# A nanobody against a Sel1 repeat protein

The starting design is a 122-residue nanobody (VHH) modelled against a mostly helical surface of a Sel1 repeat family protein from Alphaproteobacteria. All structures here, and all judgments of whether an edit strengthens, weakens or preserves binding, are computed rather than measured.

Target sequence: MRNRFVVMLLTSAVALSASFAQAATRSNGPIEMAKVEDPASEMKCLEAFVNSEFDFAHSLCLSLAQQGMPDAQLVTGLMYALGEGTEQNSNLAKLWLKEAVRNGSLEAKEALVDLKLAD

Starting nanobody: EVQLVESGGGLVQPGGSLTLSCAASGSISGVRMTAWYRQAPGKKRELVAGINSYGRTIYMDSVKGRFTISRDNAKNSVYLQMNSLRAEDTAVYYCAANVIPVGDGVHRKAYWGQGTLVTVSS

This is the structural model for those sequences.
């Protein structure tokens, strides 16, 4: 049941990602409205994940994953697979890892196999 | 395991230049980002410049236009070209790599070099 709600959210996420990315940049920062990759923010996403700051990592990495950043998509998928900073969710993990593969992540391809999510 | 070997630090006059090198070895396939940090005495360690696995770069504001980070994938090395050096650039410079190796389980870790001293002094 939870997985079906999550799948519905992900089909809406494409439209929400465009709107969210334009509105969800830094609150007082000059980078509002940017849809292009923000390397500083993706670096912070990776740092937070590596340092086990999971609530911050999930919030930031999910936002960047919705903007198509492949390392953020990898991290977001892993966090859903492991329940880090979010409730564990294999369907969301599979979806985000497959998005990362589509955007060039070899690590996400390996993760799908190792986590038994590849089908 | 990732091993990072730094080189290129030294004494230089204000306005001078140095190139720092960071050579990575070991299980480097999972390295997502390599960055230079610096720590001056009595100060917090601060990010200076970074480069991700896709070639995107970032710089702290005080070094923009003076420092350039680059990568040579054939040598598994990242470089920091430092030009127009100032006394406030004096610090120990550390190379760090954020690694998310995926294989038998999901592992994540930051690896650090030992640091290389840069002194900018008349």
């Amino acid at each position: 049941m939870r997985n079906r709600f999550v799948v519905m959210l992900l089909t809406s996420a494409v439209a929400l990602s465009a709107s969210f990315a334009q509105a969800a940049t830094r609150s007082n920062g000059p980078i509002e409205m940017a849809k292009v990759e923000d390397p500083a923010s993706e670096m912070k996403c990776l740092e937070a994940f590596v340092n086990s700051e999971f609530d911050f990592a999930h919030s930031l990495c999910l936002s960047l994953a919705q903007q198509g950043m492949p390392d953020a998509q990898l991290v977001t998928g892993l966090m859903y697979a492991l329940g880090e900073g979010t409730e564990q969710n294999s369907n969301l993990a599979k979806l985000w890892l497959k998005e990362a593969v589509r955007n060039g992540s070899l690590e996400a391809k390996e993760a799908l196999v190792d986590l038994k999510l590849a089908d | 395991e990732v091993q990072l070997v730094e080189s290129g630090g030294g004494l230089v006059q204000p306005g001078g230049s140095l190139t720092l090198s960071c050579a990575a070895s070991g299980s480097i396939s999972g390295v997502r980002m390599t960055a230079w940090y610096r720590q001056a005495p009595g100060k917090k360690r601060e990010l200076v410049a970074g480069i991700n696995s896709y070639g995107r770069t970032i710089y702290m504001d005080s070094v923009k236009g003076r420092f350039t980070i680059s990568r040579d994938n054939a040598k598994n090395s990242v470089y920091l070209q430092m030009n127009s050096l100032r006394a406030e650039d004096t610090a120990v410079y550390y190379c760090a790599a954020n690694v998310i190796p995926v294989g038998d389980g999901v592992h994540r870790k930051a690896y650090w070099g030992q640091g290389t001293l840069v002194t900018v002094s008349s």

Numbering runs sequentially along each chain and follows no antibody scheme. The nanobody's M33, L47, I58 and I100 cover a nonpolar stretch formed by target P39, A40, M43, L46 and F49. Acidic residues border it: binder R32 in CDR1 forms salt bridges with target D71 and E107, and binder R108 in CDR3 forms one with target E84. Each variant is built on and compared with the incumbent, the best design so far.

## The nonpolar stretch and its edges

A110→I enlarges a CDR3 residue that only grazes target V50. The variant is predicted to keep about the incumbent's affinity and is not retained. I110 rests against V50 and binder V102 reaches target E110, but binder N98 loses V50, so the gains and the loss may cancel.

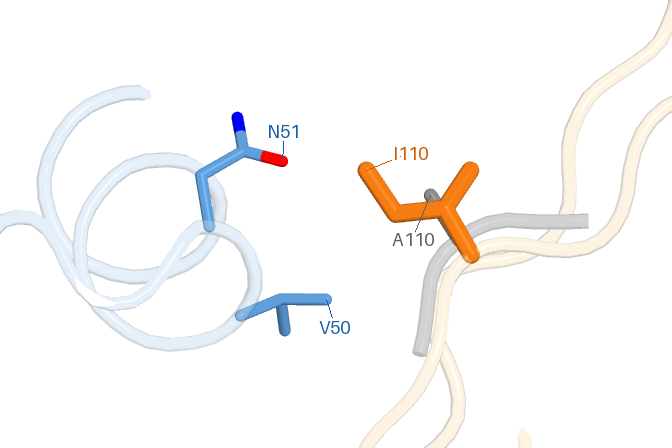
Binder A110→I beside target V50 and N51, with the old side chain gray, the new one orange and target residues blue. Each close-up shows one of several predicted models, with close polar atoms joined by dashes; the description keeps to bonds found in a majority of the models.

G30→S and M33→G come together in CDR1, where G30 has no steady target contact and M33 lies against target M43 and L46. Predicted affinity shows a large decline from the incumbent. The variant cannot be placed with confidence. Stripping the methionine from a nonpolar patch is a plausible cause, though neither edit is tested alone.

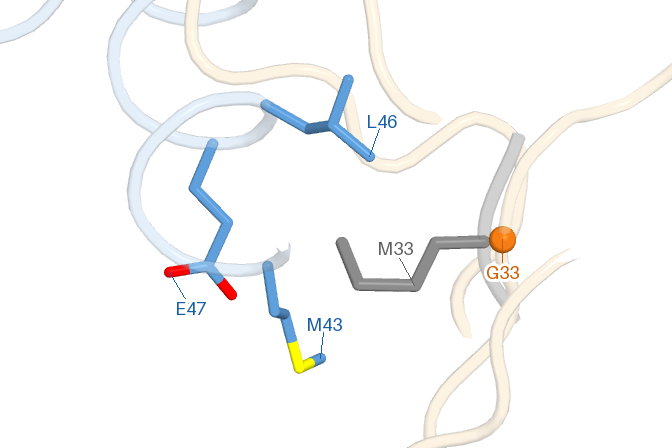
Binder M33→G near target M43, L46 and E47, with the variant laid onto the earlier design's pose.

R56→Y replaces a CDR2 arginine that leans on target P39. Swapped into the incumbent, the change is expected to impair binding severely. No reliable pose emerges, but a rigid, neutral ring may be a poor substitute for a flexible cation on this acidic target.

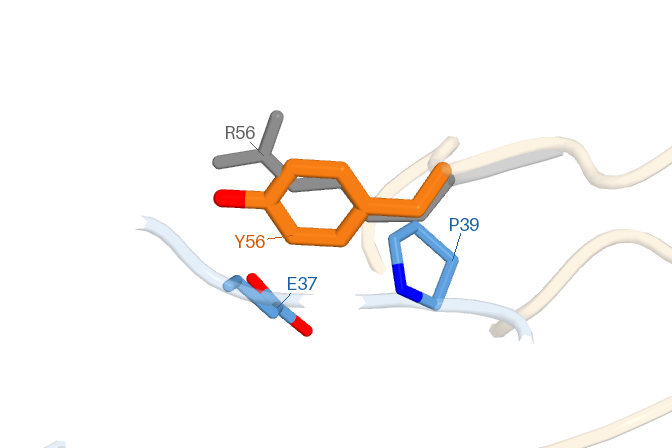
Binder R56→Y near target E37 and P39, with the variant superimposed on the earlier design's pose.

I100→L moves a branch point in a CDR3 side chain that contacts target L46 and F49. With this edit, the modelled complex seems far more loosely bound. Its geometry is uncertain. Since size and hydrophobicity hardly change, the site probably depends on isoleucine's shape or backbone preference.

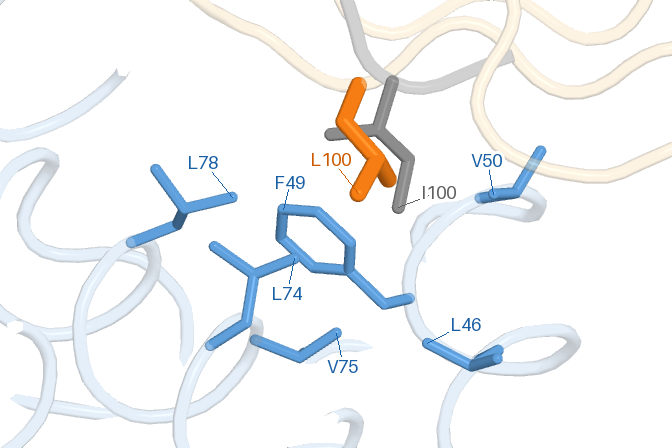
Binder I100→L among target L46, F49, V50, L74, V75 and L78.

R56→K and N98→P alter binder residues that touch target P39 and V50, respectively. After these edits, predicted affinity is lower, and there is no dependable pose to inspect. Lysine keeps the charge but offers fewer hydrogen bonds, while proline constrains the backbone at the base of CDR3. Either could be responsible.

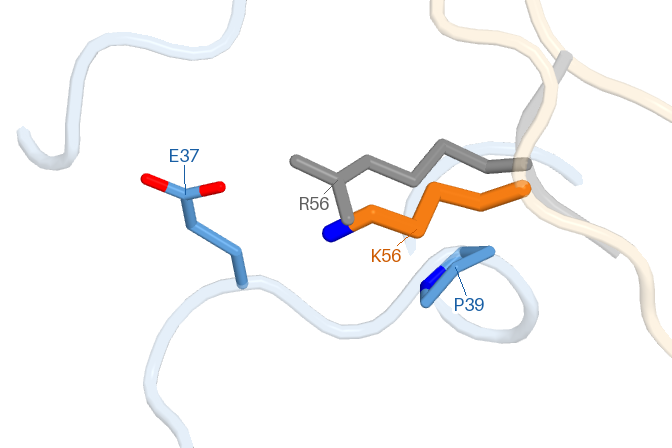
Binder R56→K beside target E37 and P39.

## The acidic border

R32→N shortens and neutralizes the CDR1 residue that pairs with target D71 and E107 and also touches L46. The variant is predicted to lose affinity, leaving the starting design as the incumbent. Its placement is unresolved, but asparagine may be too short to engage both carboxylates.

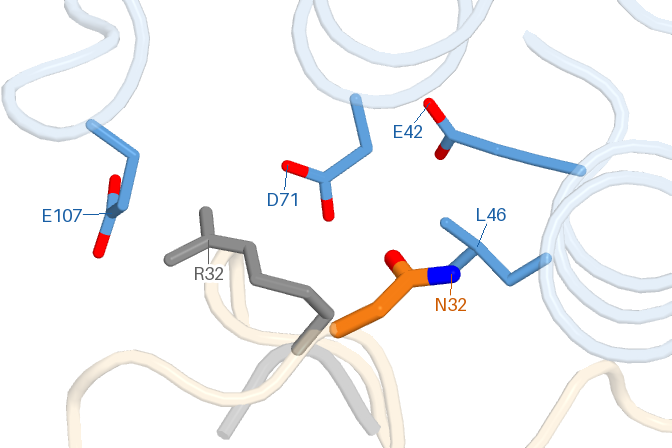
Binder R32→N near target E42, L46, D71 and E107, with the variant laid onto the earlier design's pose.

S29→K lengthens a CDR1 residue that just brushes target E107. Computed affinity improves on the incumbent's, and the edit is carried forward. K29 forms a salt bridge with target E110, which suggests that the gain comes from a long, positive side chain reaching an acid that serine cannot.

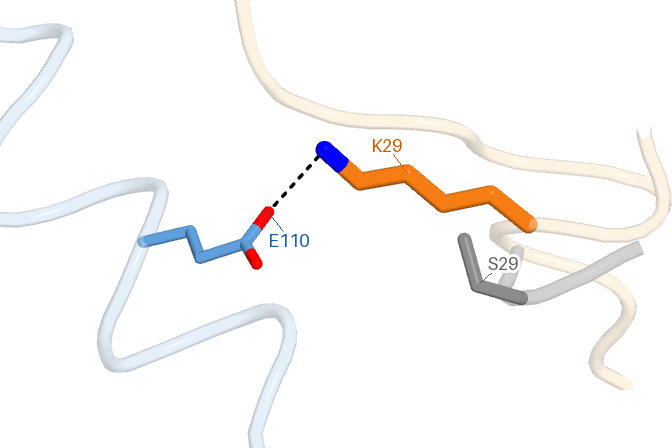
Binder S29→K beside target E110.

G103→R adds a side chain where the CDR3 backbone hydrogen-bonds to target D114. Placed in the incumbent, the change impairs predicted binding and is dropped. R103 makes only glancing contact with D114, the hydrogen bond is gone, and binder V106 leaves target L78. Glycine probably permits a loop shape that matters more than an added charge.

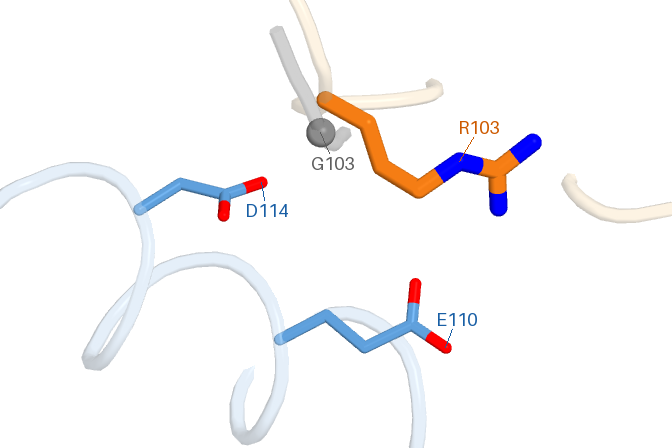
Binder G103→R near target E110 and D114.

R32→H is paired with A110→I. Binder R32 holds its salt bridges to target D71 and E107 and touches L46, while binder A110 skims target V50 and N51. With both edits, the modelled complex seems far more tightly bound, and it becomes the incumbent.

H32 sits against both acids and hydrogen-bonds to each, and I110 meets target E47 and V50. Binder N52 and S53 gain hydrogen bonds to D71 and E107, respectively, and binder L47 reaches target P39. The K29 salt bridge disappears, as do the contacts of binder Y54 with target P70 and binder I58 with target A40. The compact histidine may let CDR2 join a shared hydrogen-bond network. A110→I alone makes little difference in the starting design, which points toward H32, but the two edits may cooperate.

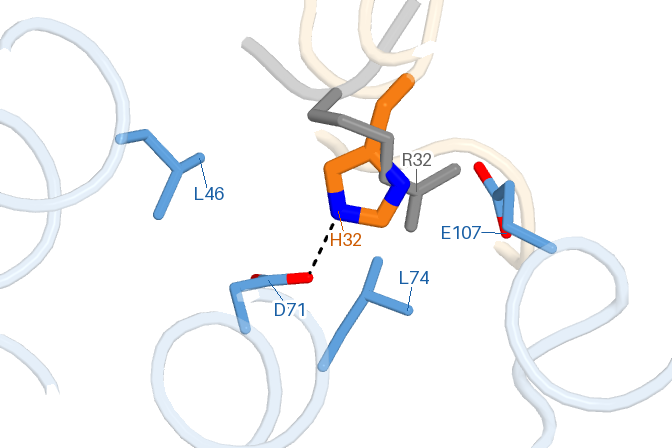
Binder R32→H among target L46, D71, L74 and E107.

## CDR3 and its neighbors

V99→I enlarges a CDR3 residue in marginal contact with target V50. After the edit, computed affinity is about the same, and the incumbent stays. I99 is just as peripheral, so the extra carbon apparently finds little target surface to cover.

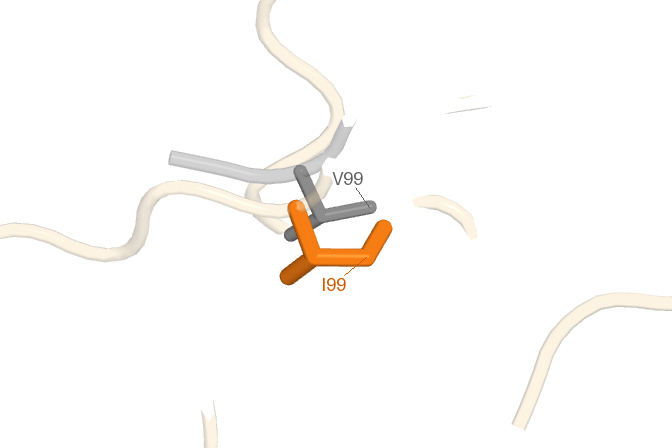
Binder V99→I, with no target residue close enough to be drawn.

S53→K in CDR2 comes with V102→I in CDR3. S53 hydrogen-bonds to target E107, and V102 nestles against target E107, E110 and A111. The variant is expected to lose a great deal of affinity and is set aside.

K53 forms a salt bridge with E107, and binder G103 regains its backbone bond to target D114. However, I102 misses A111, binder Y54 loses target G104 and S105, and binder L47 loses target P39. Larger side chains may crowd the area around E107, although the two edits cannot be separated.

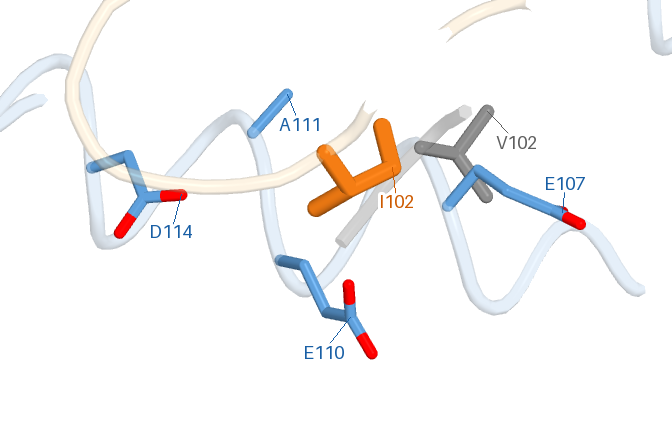
Binder V102→I near target E107, E110, A111 and D114, with the old binder laid onto the new pose.

N98→F puts an aromatic ring at the base of CDR3, where asparagine now only lightly touches target M43, E47 and V50. The affinity prediction is an improvement over the incumbent, and F98 is kept. The ring presses against target M43, L46 and E47. It likely fills space over the helix, outweighing the loss of binder M60's contact with target P39 and binder K64's salt bridge with target E37.

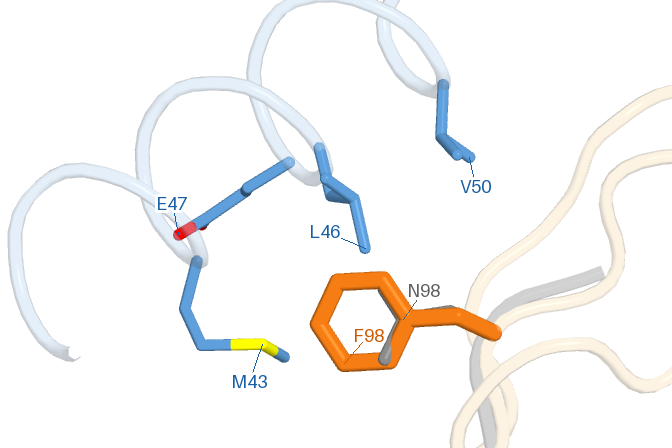
Binder N98→F beside target M43, L46, E47 and V50.

## CDR1 and CDR2 around target D71

R56→S shortens an arginine that, in this incumbent, forms salt bridges with target E42 and D71 and lies along target P70. Swapped in, the change sharply impairs modelled binding. S56 has no steady target contact, and binder L47, N52 and I110 each lose some packing. Binder Y54 picks up P70 and binder V102 picks up target D114, apparently too little to replace the salt bridges.

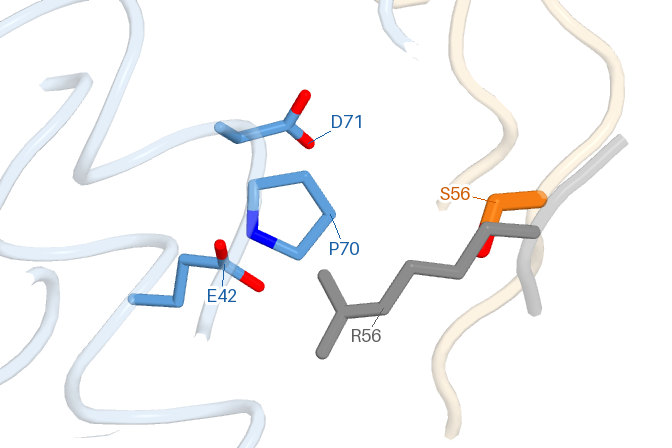
Binder R56→S near target E42, P70 and D71.

R56→I gives the same position, between target E42, P70 and D71, a branched nonpolar side chain. With this edit, the predicted complex seems much more loosely bound. I56 keeps the P70 contact and binder Y54 joins it, but the salt bridges vanish, binder L47 leaves target P39 and binder I100 leaves target V50. Packing alone seems unable to replace arginine's polar contacts.

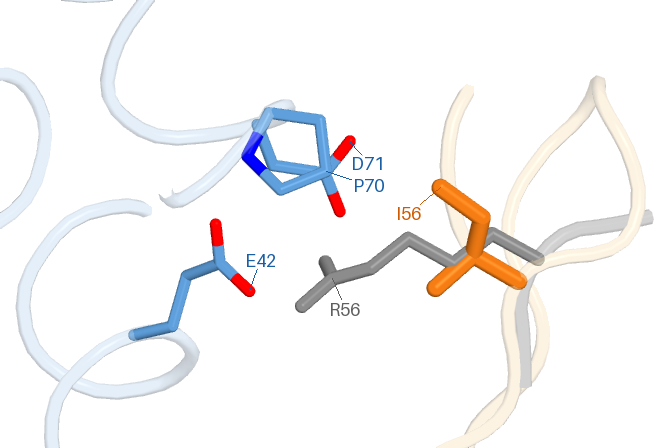
Binder R56→I near target E42, P70 and D71.

H32→K is combined with Y54→Q. Binder H32 hydrogen-bonds to target D71 and E107 and touches L74, while binder Y54 covers target N103, G104 and S105. After both edits, predicted affinity is far lower, and the incumbent stands.

K32 merely rests against E107. Q54 hydrogen-bonds to the backbone of target G104 and touches target L106. Binder V102 gains target D114, while binder L47, N52 and M60 lose packing. The cause could be the loss of either ring, or of both.

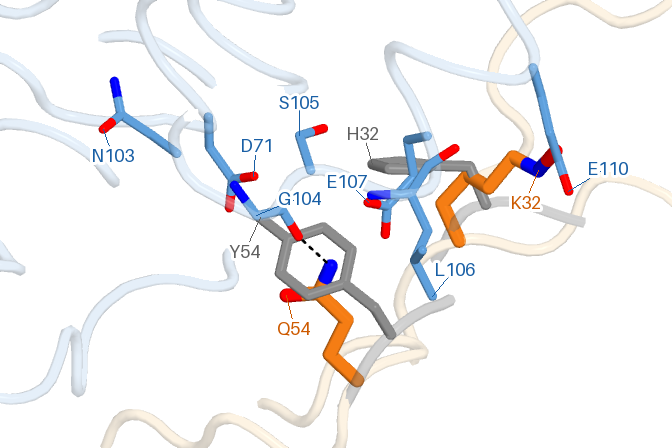
Binder H32→K and Y54→Q among target D71, N103, G104, S105, L106, E107 and E110.

## The interface as a whole

The best design carries S29→K, R32→H, N98→F and A110→I. It is predicted to bind far better than the start, and its interface is modelled with confidence.

Best design: EVQLVESGGGLVQPGGSLTLSCAASGSIKGVHMTAWYRQAPGKKRELVAGINSYGRTIYMDSVKGRFTISRDNAKNSVYLQMNSLRAEDTAVYYCAAFVIPVGDGVHRKIYWGQGTLVTVSS

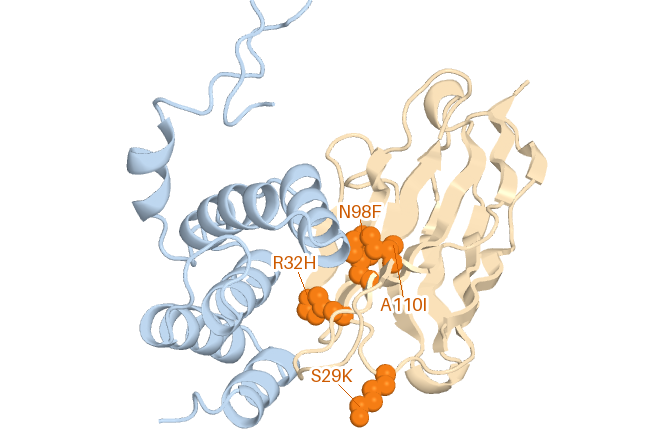
The whole final complex, with the target pale blue, the binder pale orange and side chains that differ from the start as orange spheres.

The predictions favor close nonpolar cover of the target helix from P39 to V50. The binder supplies it through M33, L47, I58 and I110, an aromatic ring at 98, and isoleucine rather than leucine at 100.

At the acidic border, they favor well-placed hydrogen bonds from binder H32, N52 and S53 to target D71 and E107, with binder Y54 lying alongside. Arginine is preferred at binder position 56, where it reaches target E42 and D71, and binder R108 pairs with target E84. Binder K29 is predicted to help when introduced, though its salt bridge does not persist.

Positive charge alone is not a dependable route to higher predicted affinity. The models argue against replacing binder R56, putting asparagine at 32 or putting arginine at 103. Less certainly, because these edits come in pairs, they also disfavor removing the M33 side chain, placing proline at 98, enlarging S53 and V102, or trading the H32 and Y54 rings for flexible chains.